The binder covered a largely helical surface of an SCP2 domain-containing protein from Candidatus Yanofskybacteria, where a band of hydrophobic side chains was bordered by charged residues and loops. All structures and binding outcomes described here were computational predictions, and none was measured.

Target sequence: MILVIKIQRQSVTLRLKDGPKSVGETTLTINRGFDTVLITALDKLLRRNKLKKLFLNRVHILGKMKPEAVLGRVLTVFAEALNL

Starting binder sequence: SEERRRRIERVVDRGMRLFDELLEEQGVEALKEVLNLFIGLYRILSRMSSSSPKYRDAMEVIREVIRRLREKIRRQ

This is the structural model for those sequences.
């Protein structure tokens, strides 16, 4: 299973894919307190789509992030760690 | 293996360079935000890893990043 994190101008979409099939998705608005919202939303997405035999193999980040954002740096490292 | 260990270290080192730049540009409060996010991400992976060893390498990266961030924040 693959987590796709699509970063847009004012939103982030979290999508779980099992091959070509999307099995879960949530879109978050980027605003104050986004750090907590992101962690909570990711946790909920994984809990709701936790299939006993499926696990995250990779994380893909799509789109262009603002270069100085805390979020962009954290997600970059997170994706690289999961893609080991 | 040594190759596994080197891959982990490369990710940690690259991450810490990004966070060093962030510290210089935005100060210690930005690093505290990074730390909080990684603690949250670690907790999520830890829960998922109870049913799979798949996340071992990722958790090792994140654990080391957390350790280095705490040290860097403490020295401020």
């Amino acid at each position: 299973m693959i987590l796709v994190i699509k970063i847009q101008r004012q939103s982030v979409t979290l999508r779980l894919k099992d091959g070509p099939k999307s099995v879960g998705e949530t879109t978050l608005t980027i605003n104050r307190g986004f750090d907590t919202v992101l962690i909570t939303a990711l946790d909920k997405l994984l809990r709701r789509n936790k299939l006993k035999k499926l696990f995250l193999n990779r994380v893909h980040i799509l789109g262009k992030m603002k270069p100085e954002a805390v979020l962009g740096r954290v997600l970059t490292v997170f994706a690289e760690a999961l893609n080991l | 293996s040594e190759e596994r260990r080197r891959r982990i270290e490369r990710v940690v080192d690259r991450g810490m360079r990004l966070f060093d730049e962030l510290l210089e540009e935005q100060g210690v409060e930005a690093l505290k935000e990074v730390l909080n996010l990684f603690i949250g991400l670690y907790r999520i992976l830890s829960r998922m890893s109870s049913s799979s060893p798949k996340y071992r390498d990722a958790m090792e990266v994140i654990r080391e990043v957390i350790r280095r961030l705490r040290e860097k924040i403490r020295r401020q």

The 76-residue minibinder met this surface with three helices. Helix 1 lay along target R73, V77 and E80, helix 2 crossed target I39, V74 and F78, and helix 3 reached target F55, A81 and L82. Each variant was made from, and compared with, the best design so far, termed the template.

## Variant 1: V12A+L37Q

V12A+L37Q left predicted binding about level with the template, which was retained. In helix 2, Q37 kept the leucine's packing against target I39 and V74 and formed a hydrogen bond to the backbone of target D35, suggesting that this site could accommodate an amide. Position 12 made no consistent contact with either side chain.

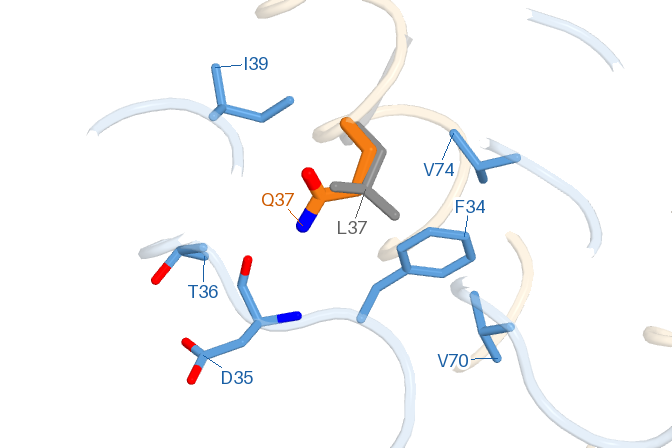
L37Q is shown near target D35, I39 and V74, with the old side chain gray, the new one orange and target residues blue. Only one of the repeated predictions is pictured each time, with dashes for its possible hydrogen bonds; the text counts only contacts that most of the models share.

## Variant 2: V11L+L41K+K54Y+I62L

By the model's reckoning, V11L+L41K+K54Y+I62L was a weaker binder than the template. Binder L41 had rested on target I39 and F78, whereas the lysine left I39 and formed a salt bridge with target D35 in a shifted pose. Binder position 54 also exchanged target F55 and N57 for a hydrogen bond to D43. Burying a charge at position 41 may have been costly, although that mutation was not isolated.

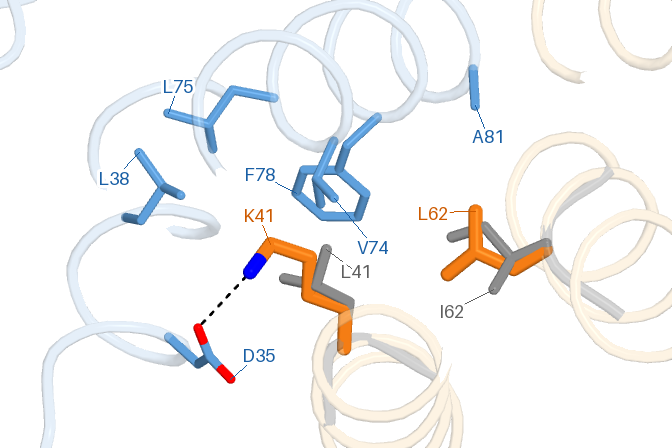
L41K and I62L are shown near target D35, V74 and F78, with the old binder laid onto the new pose.

## Variant 3: L22F+F38K

L22F+F38K was predicted to hurt binding severely. Binder F38 had covered target V74 and V77. The lysine still touched both and hydrogen-bonded to the V74 backbone, but this probably compensated poorly for replacing an aromatic ring with a charge beside two valines. In helix 1, F22 added target E68 and A69 to its neighbors, with an unknown effect of its own.

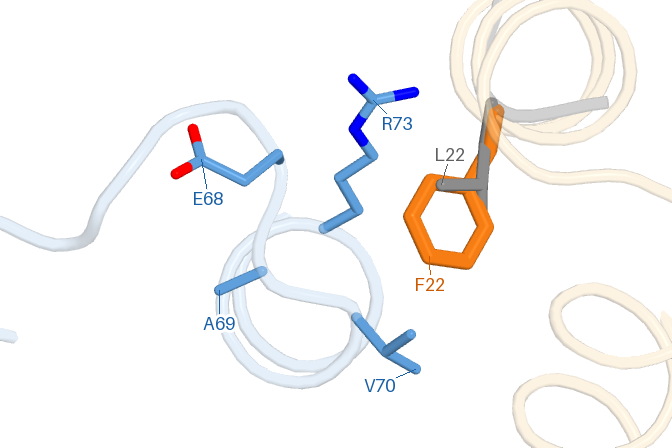
L22F is shown beside target E68, A69, V70 and R73.

## Variant 4: E33A+L45E

With E33A+L45E, computed binding moved downward. E33A removed a negative charge near target D35, which would ordinarily relieve repulsion. Farther along helix 2, however, L45 had packed against target F78 and L82, and the glutamate retained only F78. Binder Y55 also lost target L82, making a carboxylate in this hydrophobic patch the likelier liability.

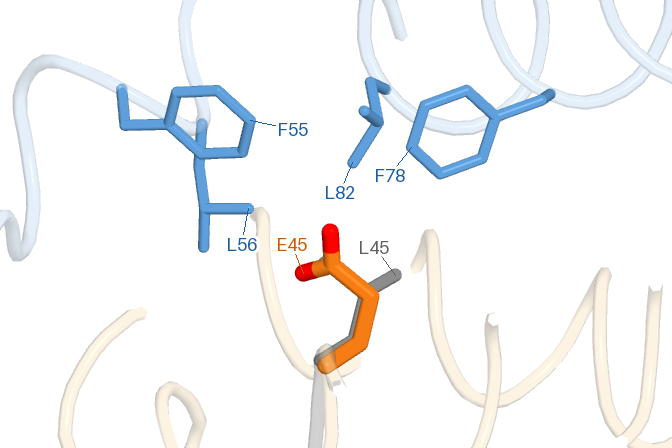
L45E is shown among target F55, L56, F78 and L82.

## Variant 5: E25D+D57W

The prediction for E25D+D57W was essentially unchanged binding, and neither mutation was kept. Shortening binder E25 broke its salt bridge with target R73, but binder E21, one turn away, took over the pairing and perhaps offset the loss. The tryptophan in helix 3 only grazed target L84, against which the aspartate had packed.

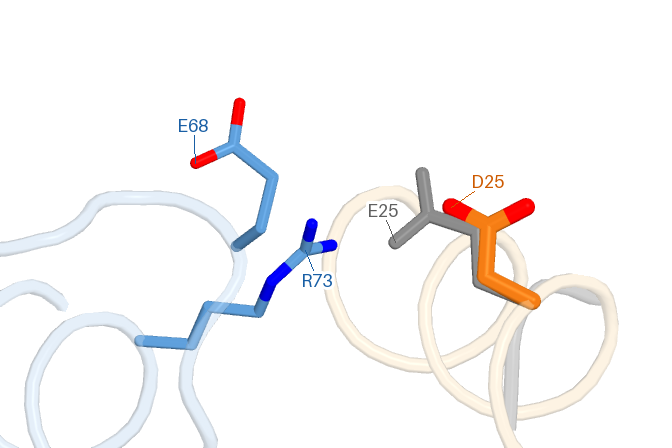
E25D is shown with target E68 and R73.

## Variant 6: V34F+L45Y+K54I+I62W

Following V34F+L45Y+K54I+I62W, the design was expected to bind far less tightly. Each new aromatic residue reached more of the target: F34 added V70 and R73, Y45 added L56, and W62 added A81 and L82. Yet binder L18 and F19 lost target R73, and F19 also lost target V77. The combined bulk plausibly lifted helix 1 away from the surface.

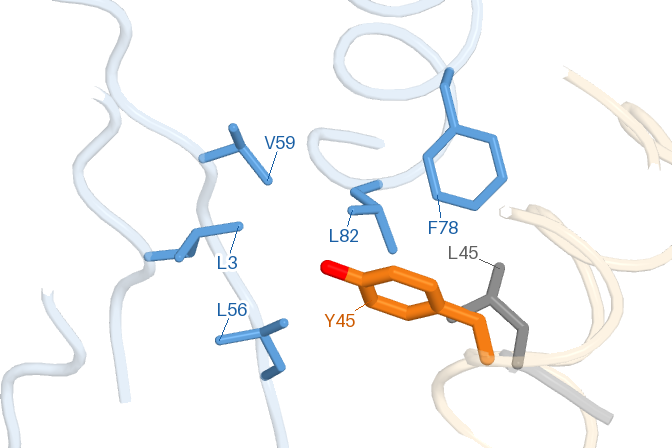
L45Y is shown among target L56, F78 and L82.

## Variant 7: S52A+I62L

S52A+I62L held modelled binding roughly flat, so the template stood. Leucine at position 62 packed against target F78 as isoleucine had, consistent with an exchange between similar hydrophobic residues. In the binder's loop, alanine gave up only the serine's marginal contact with target F55.

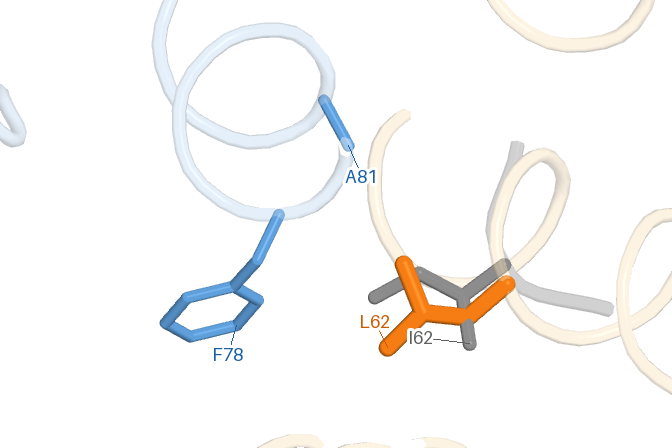
I62L is shown beside target F78 and A81.

## Variant 8: R14K+D57L

The model judged R14K+D57L about as good a binder as the template, and it was not adopted. Binder K14 preserved the arginine's salt bridge with target E80, suggesting that either positive side chain could serve. Binder L57 lay against target L84, as the aspartate had.

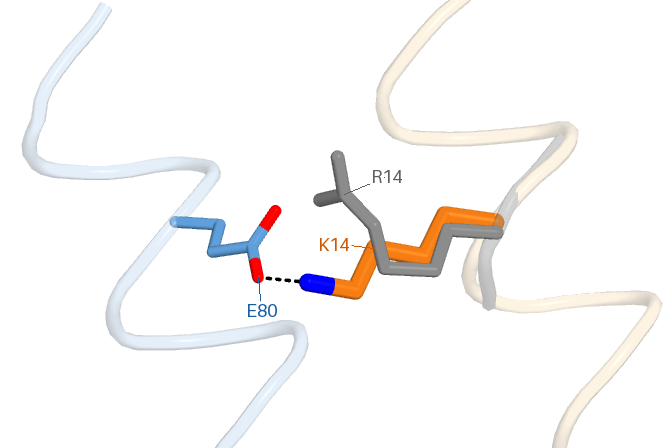
R14K is shown opposite target E80.

## Variant 9: R14H+L45W+R47D+K54D

R14H+L45W+R47D+K54D impaired predicted binding. The salt bridge from binder R14 to target E80 became a hydrogen bond, that from binder R47 to target D43 disappeared, and position 54 lost target F55 and N57. Binder W45 extended its packing to target L42 and L46. Lost charge pairing offered one explanation, though crowding by the tryptophan could not be excluded.

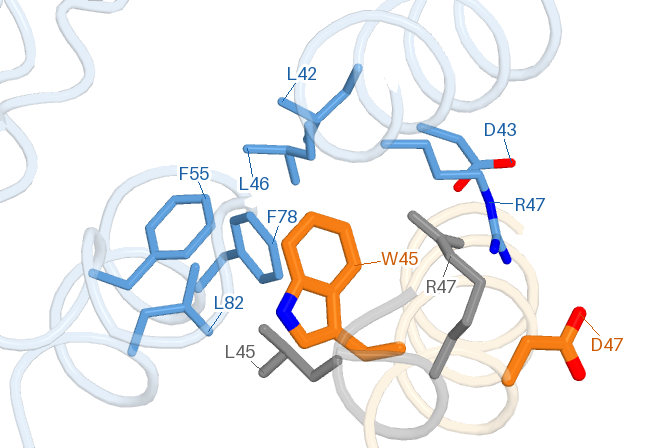
L45W and R47D are shown near target L42, D43, L46, R47 and F78.

## Variant 10: S52N+D57E

For S52N+D57E, computed binding showed no clear movement, and the template remained. Binder N52 settled against target F55, which serine had only brushed, while binder K54 lost that contact and E57 largely withdrew from target L84. These peripheral exchanges may have cancelled out or mattered little.

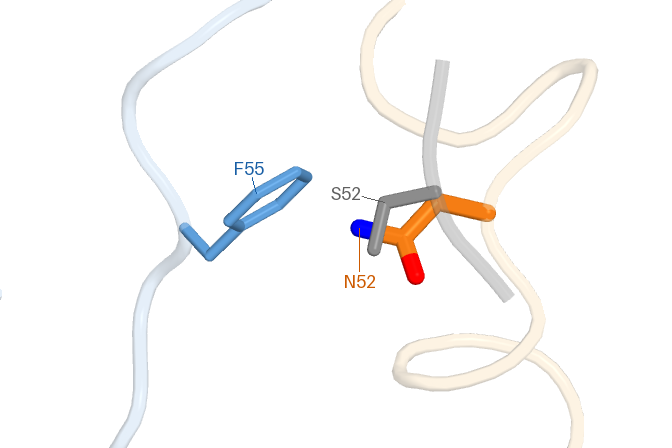
S52N is shown next to target F55.

## Variant 11: E33K+S49D

The prediction for E33K+S49D was stronger binding, and this variant became the template. Binder E33 had packed against target V70 with its charge close to target D35, whereas lysine touched both only lightly. In the loop, D49 came just within reach of target K52, and binder K54 gained a hydrogen bond to the backbone of target N57. Better charge complementarity was a plausible cause, although neither mutation formed a salt bridge or was tested alone.

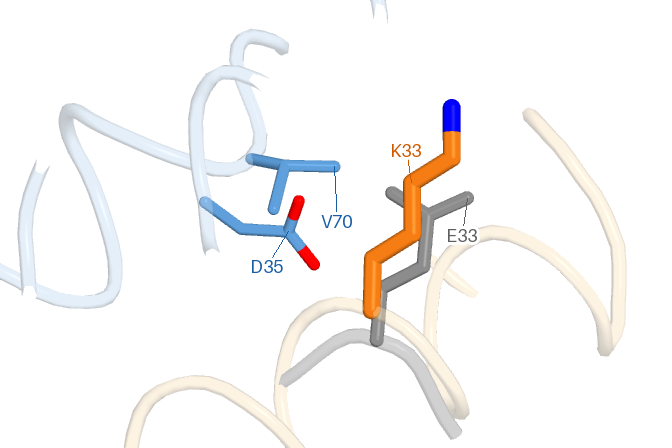
E33K is shown with target D35 and V70.

## Variant 12: Q26E+L37I

After Q26E+L37I, the design was expected to bind about as tightly as the new template, and it was set aside. Binder I37 preserved the leucine's packing against target D35, I39 and V74. Binder E26 lost the glutamine's hydrogen bond to the backbone of target E68, which appeared dispensable in this combination.

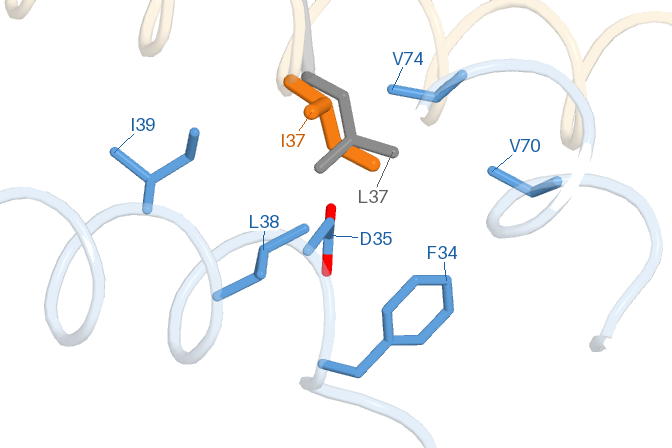
L37I is shown among target D35, I39 and V74.

## Variant 13: L41K+I62D

L41K+I62D brought predicted binding far below that of the template. Both original residues had packed against target F78. Binder K41 stayed there, hydrogen-bonding to its backbone, but lost target I39, while D62 was left merely grazing target A81. Helix 1 also lost contacts with target R73 and E68. As in variant 2, charge seemed poorly suited to the surroundings of target F78.

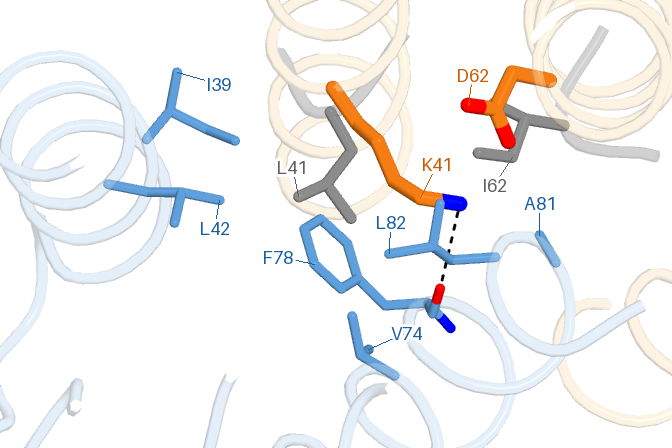
L41K and I62D are shown near target I39, F78 and A81.

## Variant 14: E21R+V34A

According to the model, E21R+V34A was a stronger binder than the template, and both mutations were carried forward. Binder V34 had packed against target V74, which alanine scarcely reached, but binder F19 now contacted that valine and L37 gained target L71. The smaller residue may have let its neighbors settle closer. Position 21 only brushed target R73 before and after, so contacts did not explain any contribution from it.

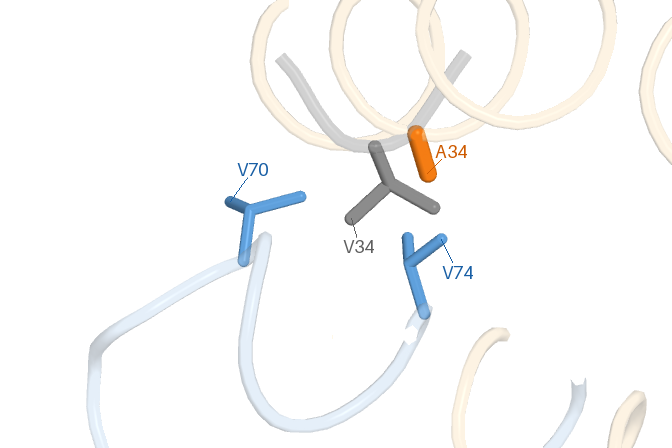
V34A is shown beside target V70 and V74.

## Variant 15: I62F+I66M

I62F+I66M made little difference to modelled binding and was not retained. Binder F62 kept the contact with target F78 and added A81, while L37 lost target I39. Position 66 remained off the interface. Position 62 thus appeared to tolerate a larger hydrophobic residue without clear benefit.

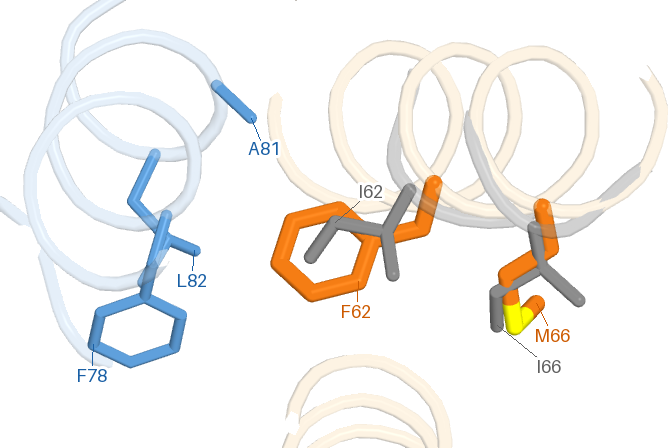
I62F and I66M are shown with target F78, A81 and L82.

## Variant 16: Q26Y+R47Y

With Q26Y+R47Y, the predicted change in binding was downward. The tyrosines packed against target E68 and R47, respectively, but gave up the hydrogen bond to the target E68 backbone and the salt bridge with target D43. Binder E25 also lost its pairing with target R73. These losses apparently outweighed any relief of repulsion between binder R47 and target R47.

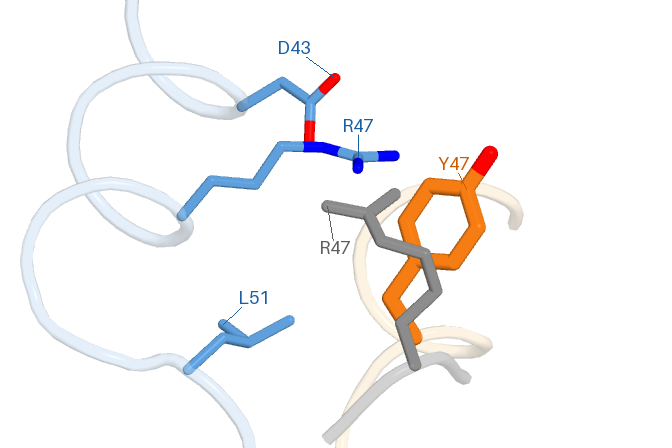
Binder R47Y is shown near target D43, R47 and L51.

## Variant 17: I8K+A34P+I44Q+K54E

The computed verdict on I8K+A34P+I44Q+K54E was weaker binding. The pose shifted, and position 44 left target L42 and D43 to hydrogen-bond with target T36. Binder E54 lost the lysine's hydrogen bonds to the backbone of target N57 and L84, while K8 packed against L84. Proline may also have distorted helix 2, but these effects could not be separated.

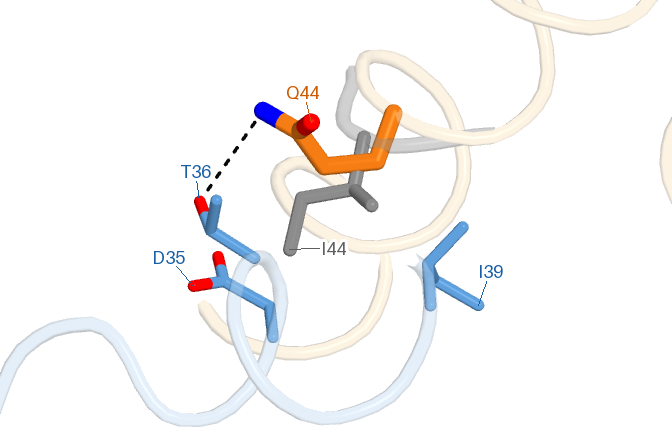
I44Q is shown near target D35, T36 and I39, with the old binder laid onto the new pose.

## Variant 18: R7E+I8V+L37Q+I66M

Following R7E+I8V+L37Q+I66M, the design was expected to bind more tightly, and it became the template. Binder Q37 kept the leucine's packing against target D35, I39, L71 and V74 and added a hydrogen bond to D35. Positions 7 and 8 still only skimmed target L84, and position 66 made no consistent contact, but binder R4 and K54 gained target L84 and N83, respectively. The hydrogen bond may have helped, although L37Q had brought no gain alongside V12A in variant 1 and could not be credited alone.

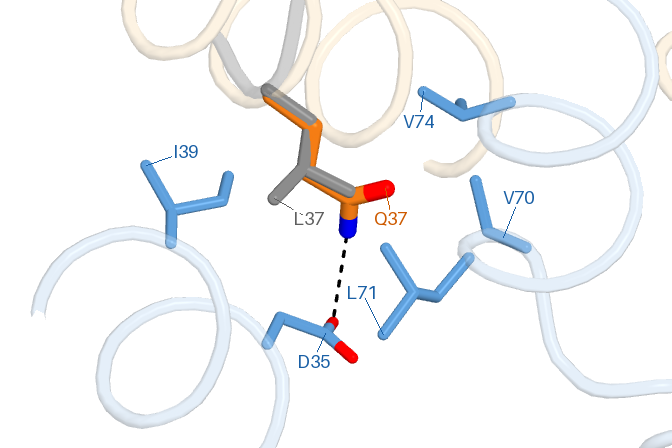
L37Q is shown among target D35, I39, L71 and V74.

## The resulting design and the preferences of the target

Variant 18 was the best design overall and was predicted to bind far better than the starting binder. It carried R7E+I8V+E21R+E33K+V34A+L37Q+S49D+I66M.

Final binder sequence: SEERRREVERVVDRGMRLFDRLLEEQGVEALKKALNQFIGLYRILSRMDSSSPKYRDAMEVIREVMRRLREKIRRQ

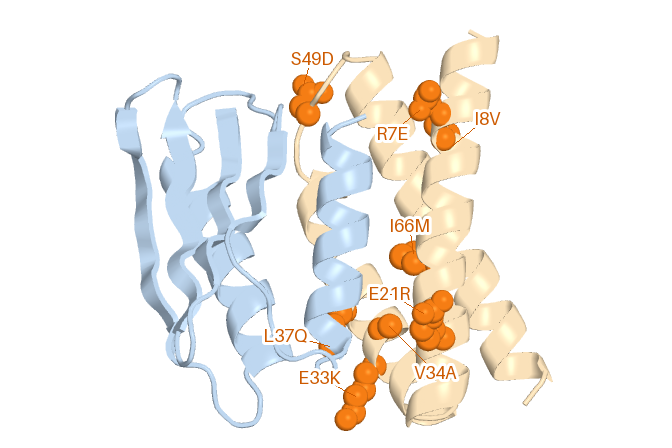
The final complex is shown with the target pale blue, the binder pale orange and side chains that differ from the start as orange spheres.

The predictions favored preserving a hydrophobic center, with binder F19 and F38 over target V74 and V77, binder L41, L45 and I62 around target F78, and binder I44 against target I39. Every variant that placed a charge at position 38, 41, 45 or 62 fared worse, although each carried more than one mutation. Leucine and phenylalanine were tolerated at position 62, whereas combinations containing a large aromatic residue at 45, or proline or phenylalanine at 34, were disfavored. Alanine at 34 accompanied an improvement.

Around this center, the predictions favored complementary polar side chains: arginine or lysine at binder position 14 for target E80, arginine at 47 for target D43, and an acidic residue on helix 1 for target R73. Near target D35, the preferred design had lysine in place of glutamate at 33 and a glutamine at 37 that could both pack and hydrogen-bond. Overall, the modelled target was best served by keeping the central packing nonpolar and uncrowded, and by confining charges and hydrogen bonds to its rim.